# Editing a minibinder against a Clostridium PadR regulator

Our target is a PadR family transcriptional regulator from Clostridium: MKGLLKKSINKNIASKDKILSNILETIREEESNEWIKNNLPILLLLLIKRSDNYGNGLVKEVNIIASKRLNNKEGSIYPTLHSLENKGFISSYWIKEGDVERKYYKVTRRGHAYLKEKEKIVEDIKSDRKLINREAFIWS

We start from this 83-residue minibinder: SMLDELEGALKQIKMLAADIDSPRLADLARRLARALKKARKRNINDPANQPLVDEMEDYVGMSEAILKSREPEARRALARRAS

The predicted pose of the binder on its target:
């Protein structure tokens, strides 16, 4: 179990008395953050549009597809789902599967419209060489 | 153990749900508690119980997302209890 509440809430301002700057590492970190901000929501919408899914199922799919873009920031997936739901682009429903319950997501009418508005980002995702198994996204 | 870690997470989620007055977080705490009660009666290392493990991880992930969206309130609540 990674990313426990105690770990994600308690930020340690470790002693960074001397920053031996690695500008390339900083730029790469900022590129990952920008991709997560601008592209992860669209990737999630595309995955949910293809097949309704639950949070942990989406975490598993995104980790397979976009690990290089996430740069170890898998903890961003649930916050992005939360944001998409708050904006009304996805909705959720509970399903009882045997002895367990799962919260599935589905793309709303607003979510479909948003995907059309963000057509350029959709095309960028479909052609992104850093995404693994891009054939899974070749859908018409 | 994983169940002990999840129990610790449950206790924090329950306290924070009350501290920041979040009905959604309280609901997730109740769901996690029910799932944990089932899990303690089983061998969760058995692959047949992976769906139950997935369910509990999902509740923790959803709870963390809510808390992150309200991070200043959550940080103040935790800092207050630590003093």
């Amino acid at each position: 179990m990674k990313g426990l509440l105690k770990k994600s809430i308690n930020k340690n301002i470790a002693s960074k008395d001397k920053i031996l700057s690695n500008i390339l590492e900083t730029i790469r970190e900022e590129e990952s953050n920008e991709w997560i901000k601008n592209n992860l929501p669209i990737l999630l919408l595309l995955l949910i549009k293809r097949s309704d899914n639950y949070g942990n199922g989406l975490v598993k799919e995104v980790n397979i597809i976009a690990s290089k873009r996430l740069n170890n920031k898998e903890g961003s997936i649930y916050p992005t789902l939360h944001s998409l739901e708050n904006k009304g682009f996805i909705s959720s429903y509970w399903i009882k599967e045997g002895d367990v319950e799962r919260k599935y997501y589905k793309v709303t009418r607003r979510g479909h419209a948003y995907l059309k508005e963000k057509e350029k980002i959709v095309e960028d995702i479909k052609s992104d060489r850093k995404l693994i198994n891009r054939e899974a996204f070749i859908w018409s | 153990s994983m169940l002990d870690e999840l129990e610790g997470a449950l206790k924090q989620i329950k306290m924070l749900a009350a501290d920041i007055d979040s009905p959604r977080l309280a609901d997730l705490a109740r769901r996690l508690a029910r799932a944990l009660k089932k899990a303690r009666k089983r061998n969760i290392n058995d692959p047949a119980n992976q769906p139950l493990v997935d369910e509990m991880e999902d509740y923790v992930g959803m709870s963390e997302a809510i808390l992150k969206s309200r991070e200043p309130e959550a940080r103040r609540a935790l800092a207050r209890r630590a003093s």

Every structure and every effect on binding described here comes from computation, with nothing measured at the bench.

## R75G

Let's begin in the binder's fourth helix, where R75 has no lasting contact with the target. One would expect the R75G design to bind more tightly than the starting binder, and it becomes the current lead. Glycine makes no lasting contact either, though binder D58 gains a hydrogen bond to the backbone of target N56. Some packing is lost too, so the contacts offer no clear explanation.

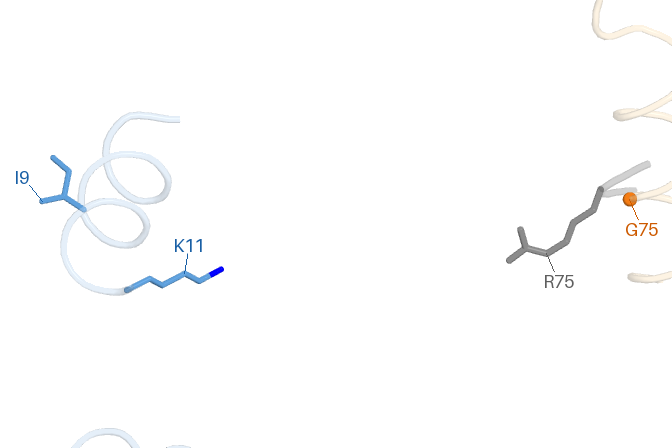
R75G beside target I9 and K11, with the old side chain in gray, the new residue in orange and the target's residues in blue. The close-ups each come from a single predicted structure, whose polar contacts are dashed; the text follows the consensus of the predictions, so the two can differ.

## I66Q

In helix 3, binder I66 just grazes target H82. I66Q is predicted to be highly detrimental to binding, so isoleucine stays. This design cannot be placed reliably on the target. Perhaps isoleucine supports the binder's own fold in a way a polar amide cannot.

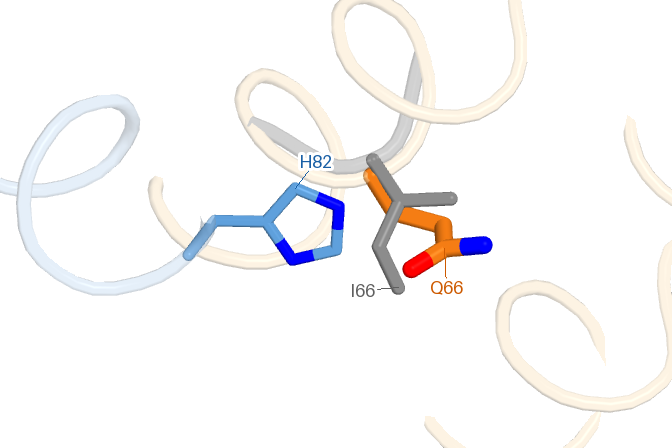
I66Q laid onto the earlier design's pose, with target H82.

## A65E

Next door, binder A65 nestles against target Y78, P79 and H82. In the model, A65E appears very damaging to binding, and we keep alanine. No dependable pose emerges, plausibly because a long, charged side chain cannot fit where a methyl group sat.

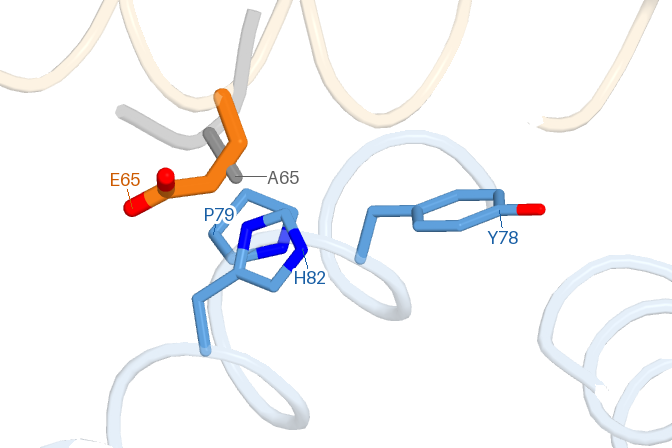
A65E with target Y78, P79 and H82.

## G61A

One turn back, binder G61 lightly brushes target Y78. The G61A design's predicted binding underperforms the current lead. The added methyl rests on Y78, but binder E57 loses its hydrogen bond to target N56, and binder D58 comes off target G55. Even this small addition may disturb how the helix sits.

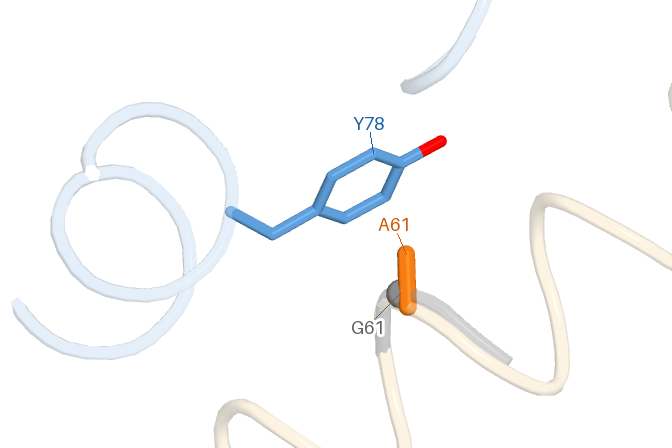
G61A with target Y78.

## I66E

Return to binder I66, at the edge of target H82. When you put I66E into the binder, computed affinity falls sharply, so the edit is dropped. As with glutamine, there is no trustworthy pose, which suggests that this position needs a hydrophobic side chain.

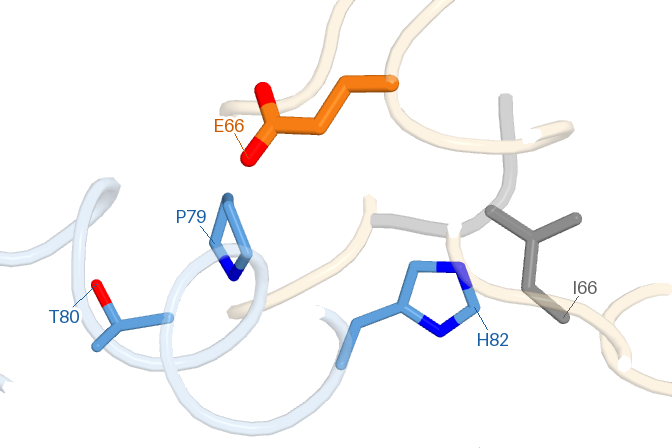
I66E laid onto the earlier design's pose, with target P79, T80 and H82.

## P51A

Early in helix 3, binder P51 leans on target V100. What P51A does to modelled binding is reduce it greatly, and proline stays. The binder's placement becomes uncertain. Proline's ring may both supply packing and shape the start of the helix.

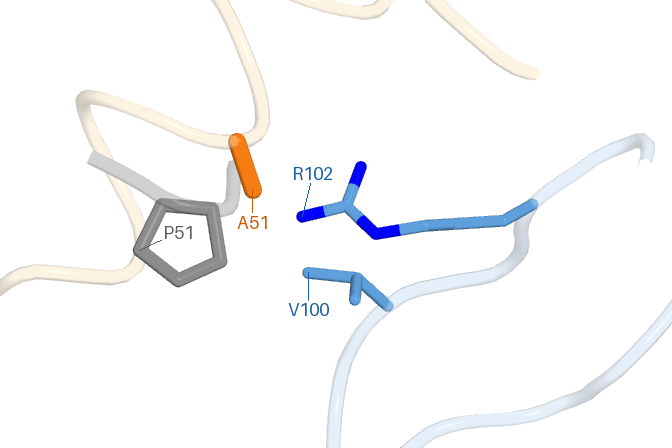
P51A laid onto the earlier design's pose, with target V100 and R102.

## E55P

Binder E55 lies against V100 and E101 on a target strand, hydrogen bonding to the E101 backbone. One would expect E55P to bind more weakly than the current lead. Proline touches target V100 and R102, but that hydrogen bond goes, and binder P51 and L52 leave V100. New contacts elsewhere apparently cannot compensate, and proline may also strain the helix.

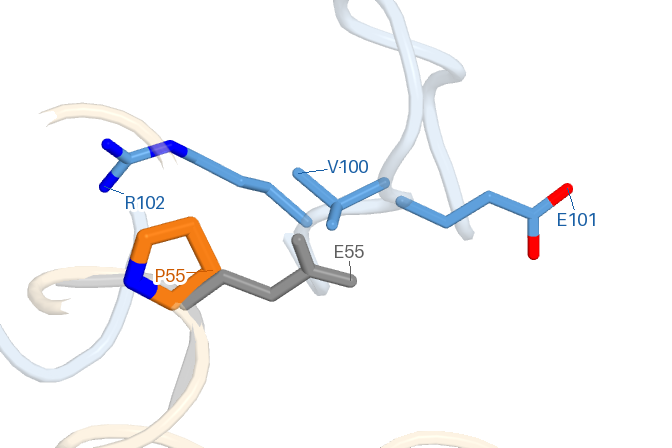
E55P with target V100, E101 and R102.

## K68L

Toward the far end of helix 3, binder K68 rests against target P79. K68L is predicted to benefit binding, and it joins R75G in the current lead. Leucine only skims P79, so added packing doesn't explain the gain. Shedding lysine's charge may be what helps.

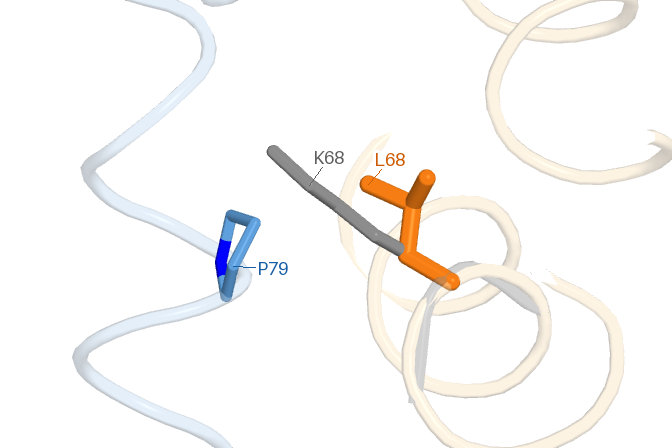
K68L with target P79.

## P51Y

In the current lead, binder P51 touches target V100 and makes a backbone hydrogen bond to target R102. The P51Y design's computed binding falls short of that lead. Tyrosine reaches target D99 and V100, but the hydrogen bond disappears and binder L52 loses V100. The larger ring probably displaces its neighbours.

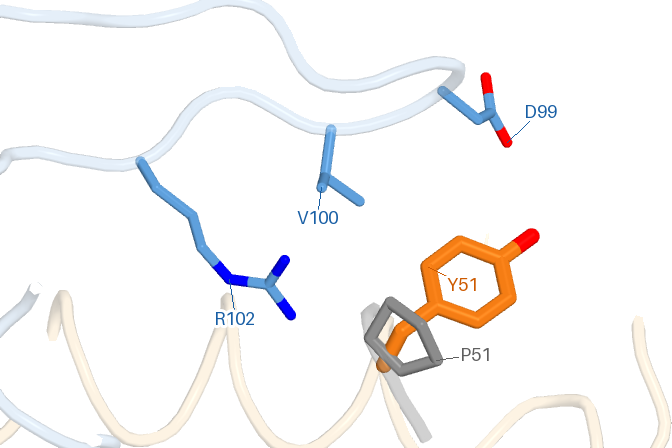
P51Y with target D99, V100 and R102.

## Y59F

Midway along helix 3, binder Y59 sits against target W94. Put Y59F into the binder and predicted affinity drops steeply, so we keep tyrosine. Only a hydroxyl is missing, yet no reliable pose remains. It may have a polar role, but the contact with W94 doesn't explain so large a loss.

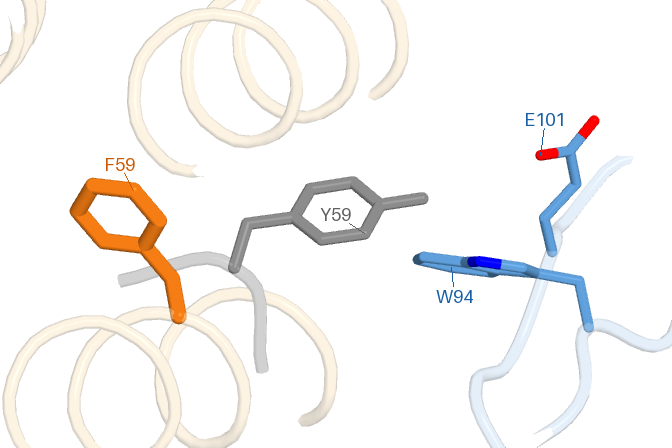
Y59F laid onto the earlier design's pose, with target W94 and E101.

## G61K

Back to binder G61 and its faint contact with target Y78. G61K greatly reduces modelled binding relative to the current lead, and the complex has no convincing arrangement. Taken with alanine, this suggests there is little room for any side chain here.

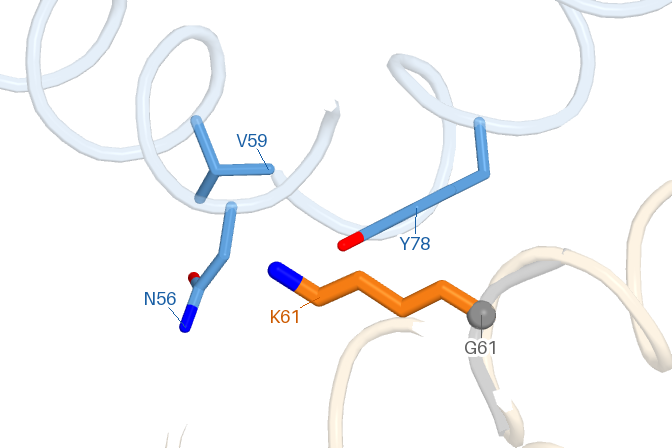
G61K laid onto the earlier design's pose, with target N56, V59 and Y78.

## M62I

Binder M62, also in helix 3, lies against target Y78 and K103. We would expect M62I to bind more weakly than the current lead. Isoleucine keeps both partners, although binder P51 loses its hydrogen bond to target R102. Flexible methionine may follow this surface better than a branched side chain.

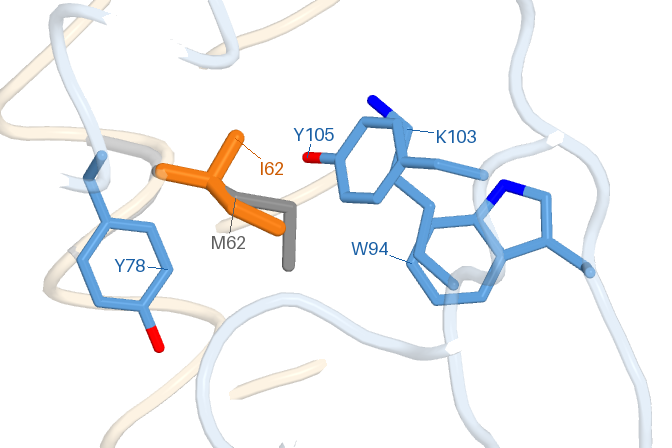
M62I with target Y78, W94, K103 and Y105.

## L68Q

Binder L68 makes only glancing contact with target P79. L68Q is predicted to be about neutral for binding, and leucine stays. Glutamine grazes P79 in the same way. Since two quite different uncharged residues do about equally well, the earlier gain probably came from removing lysine.

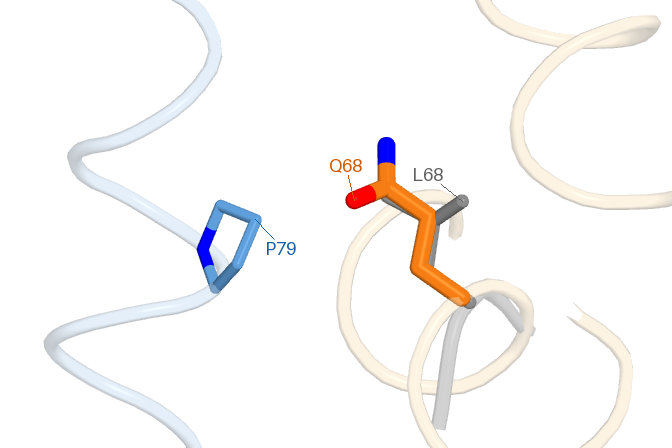
L68Q with target P79.

## A65S

Consider binder A65 again, among target Y78, P79 and H82. A65S appears strongly detrimental to computed binding, and we leave it behind. Serine touches the same residues, while binder P51 loses its hydrogen bond to target R102. The likely cost is burying a hydroxyl without a good partner.

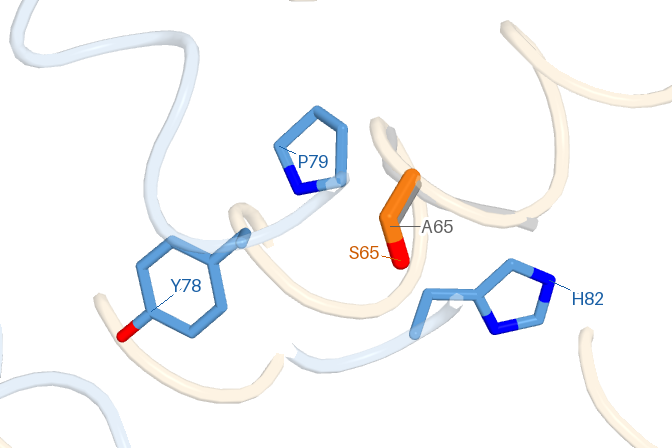
A65S with target Y78, P79 and H82.

## A65V

Now binder A65, in that same cluster, becomes valine. The A65V design's predicted binding falls far below the current lead's. Valine still meets target Y78, P79 and H82, so being nonpolar seems insufficient. Its branches presumably crowd the site.

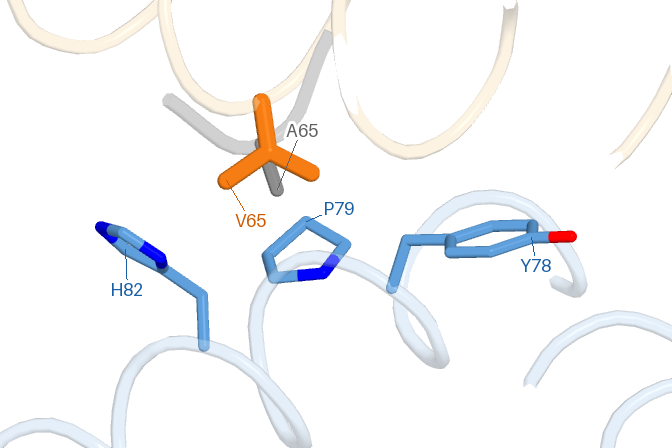
A65V with target Y78, P79 and H82.

## E55D

Binder E55 contacts target V100 and E101, and aspartate offers the same charge on a shorter arm. When you make E55D, modelled affinity falls, so glutamate stays. Aspartate keeps the hydrogen bond to the E101 backbone and adds a salt bridge to target R102. But it stops packing against E101, and binder P51 and L52 lose V100. As with proline, that lost packing may outweigh the gains.

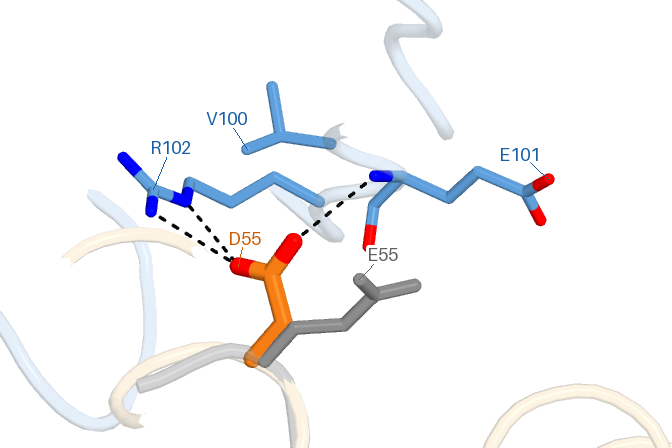
E55D with target V100, E101 and R102.

## A74V

In helix 4, binder A74 has no consistent contact with the target. What A74V does to predicted binding is improve it, and we carry it forward. Valine meets target L5 and the pose shifts. The extra hydrophobic surface plausibly gives this helix a foothold, though the shift may contribute too.

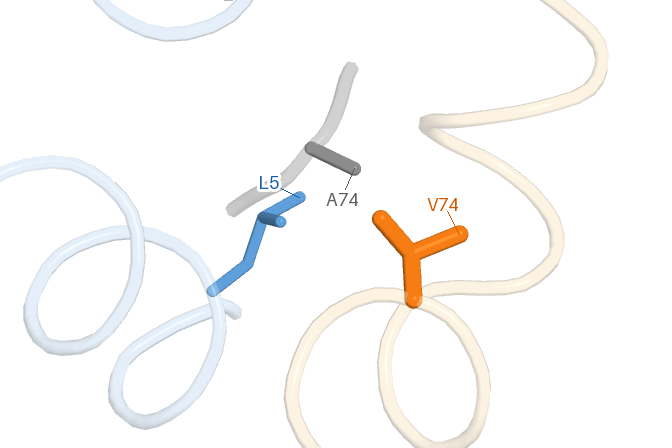
A74V with target L5, the old binder laid onto the new pose.

## A65Q

In this shifted pose, binder A65 still sits against target Y78, P79 and H82. One would expect A65Q to bind far more weakly than the current lead. Glutamine keeps those neighbours, but the pose moves and binder S69 loses its hydrogen bond to H82. Again, the site seems too tight for more than a methyl.

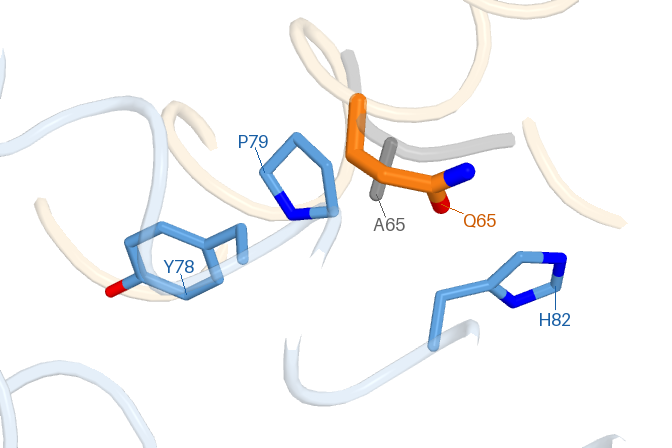
A65Q with target Y78, P79 and H82.

## What this target wants from a binder

The best design is K68L+A74V+R75G, predicted to bind far better than the starting binder: SMLDELEGALKQIKMLAADIDSPRLADLARRLARALKKARKRNINDPANQPLVDEMEDYVGMSEAILLSREPEVGRALARRAS

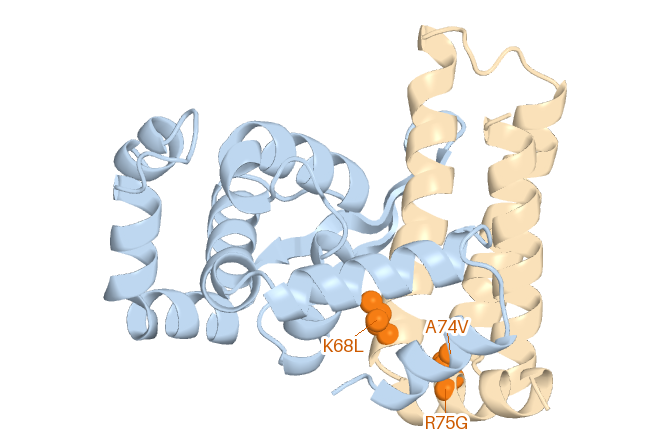
The final complex, with the target in pale blue, the binder in pale orange and side chains that differ from the start as orange spheres.

Binder helix 3 carries most of the modelled interface. At its start, the predictions favor P51 and E55, which together with L52 cover target V100. Binder D54, E57 and D58 hydrogen bond to target N56, and D54 pairs with target K60. From outside that helix, binder R31 and R42 form salt bridges with target E101 and D99. No edit tests these five charged positions.

Further along, the predictions favor tyrosine at binder position 59 against target W94, flexible methionine at 62 against target Y78 and K103, and hydrophobic isoleucine at 66. Small residues matter near Y78: glycine at 61 and, emphatically, alanine at 65.

Beyond that, they favor an uncharged residue at binder position 68, valine at 74 against target L5, and glycine over arginine at 75. In the final pose, the G75 backbone hydrogen bonds to target S8, and binder L68 touches target K2, I27 and P79.

The predictions argue against added bulk at binder positions 61 and 65, polar residues at 66, removing the Y59 hydroxyl, and trading the packing around target V100 for new polar contacts.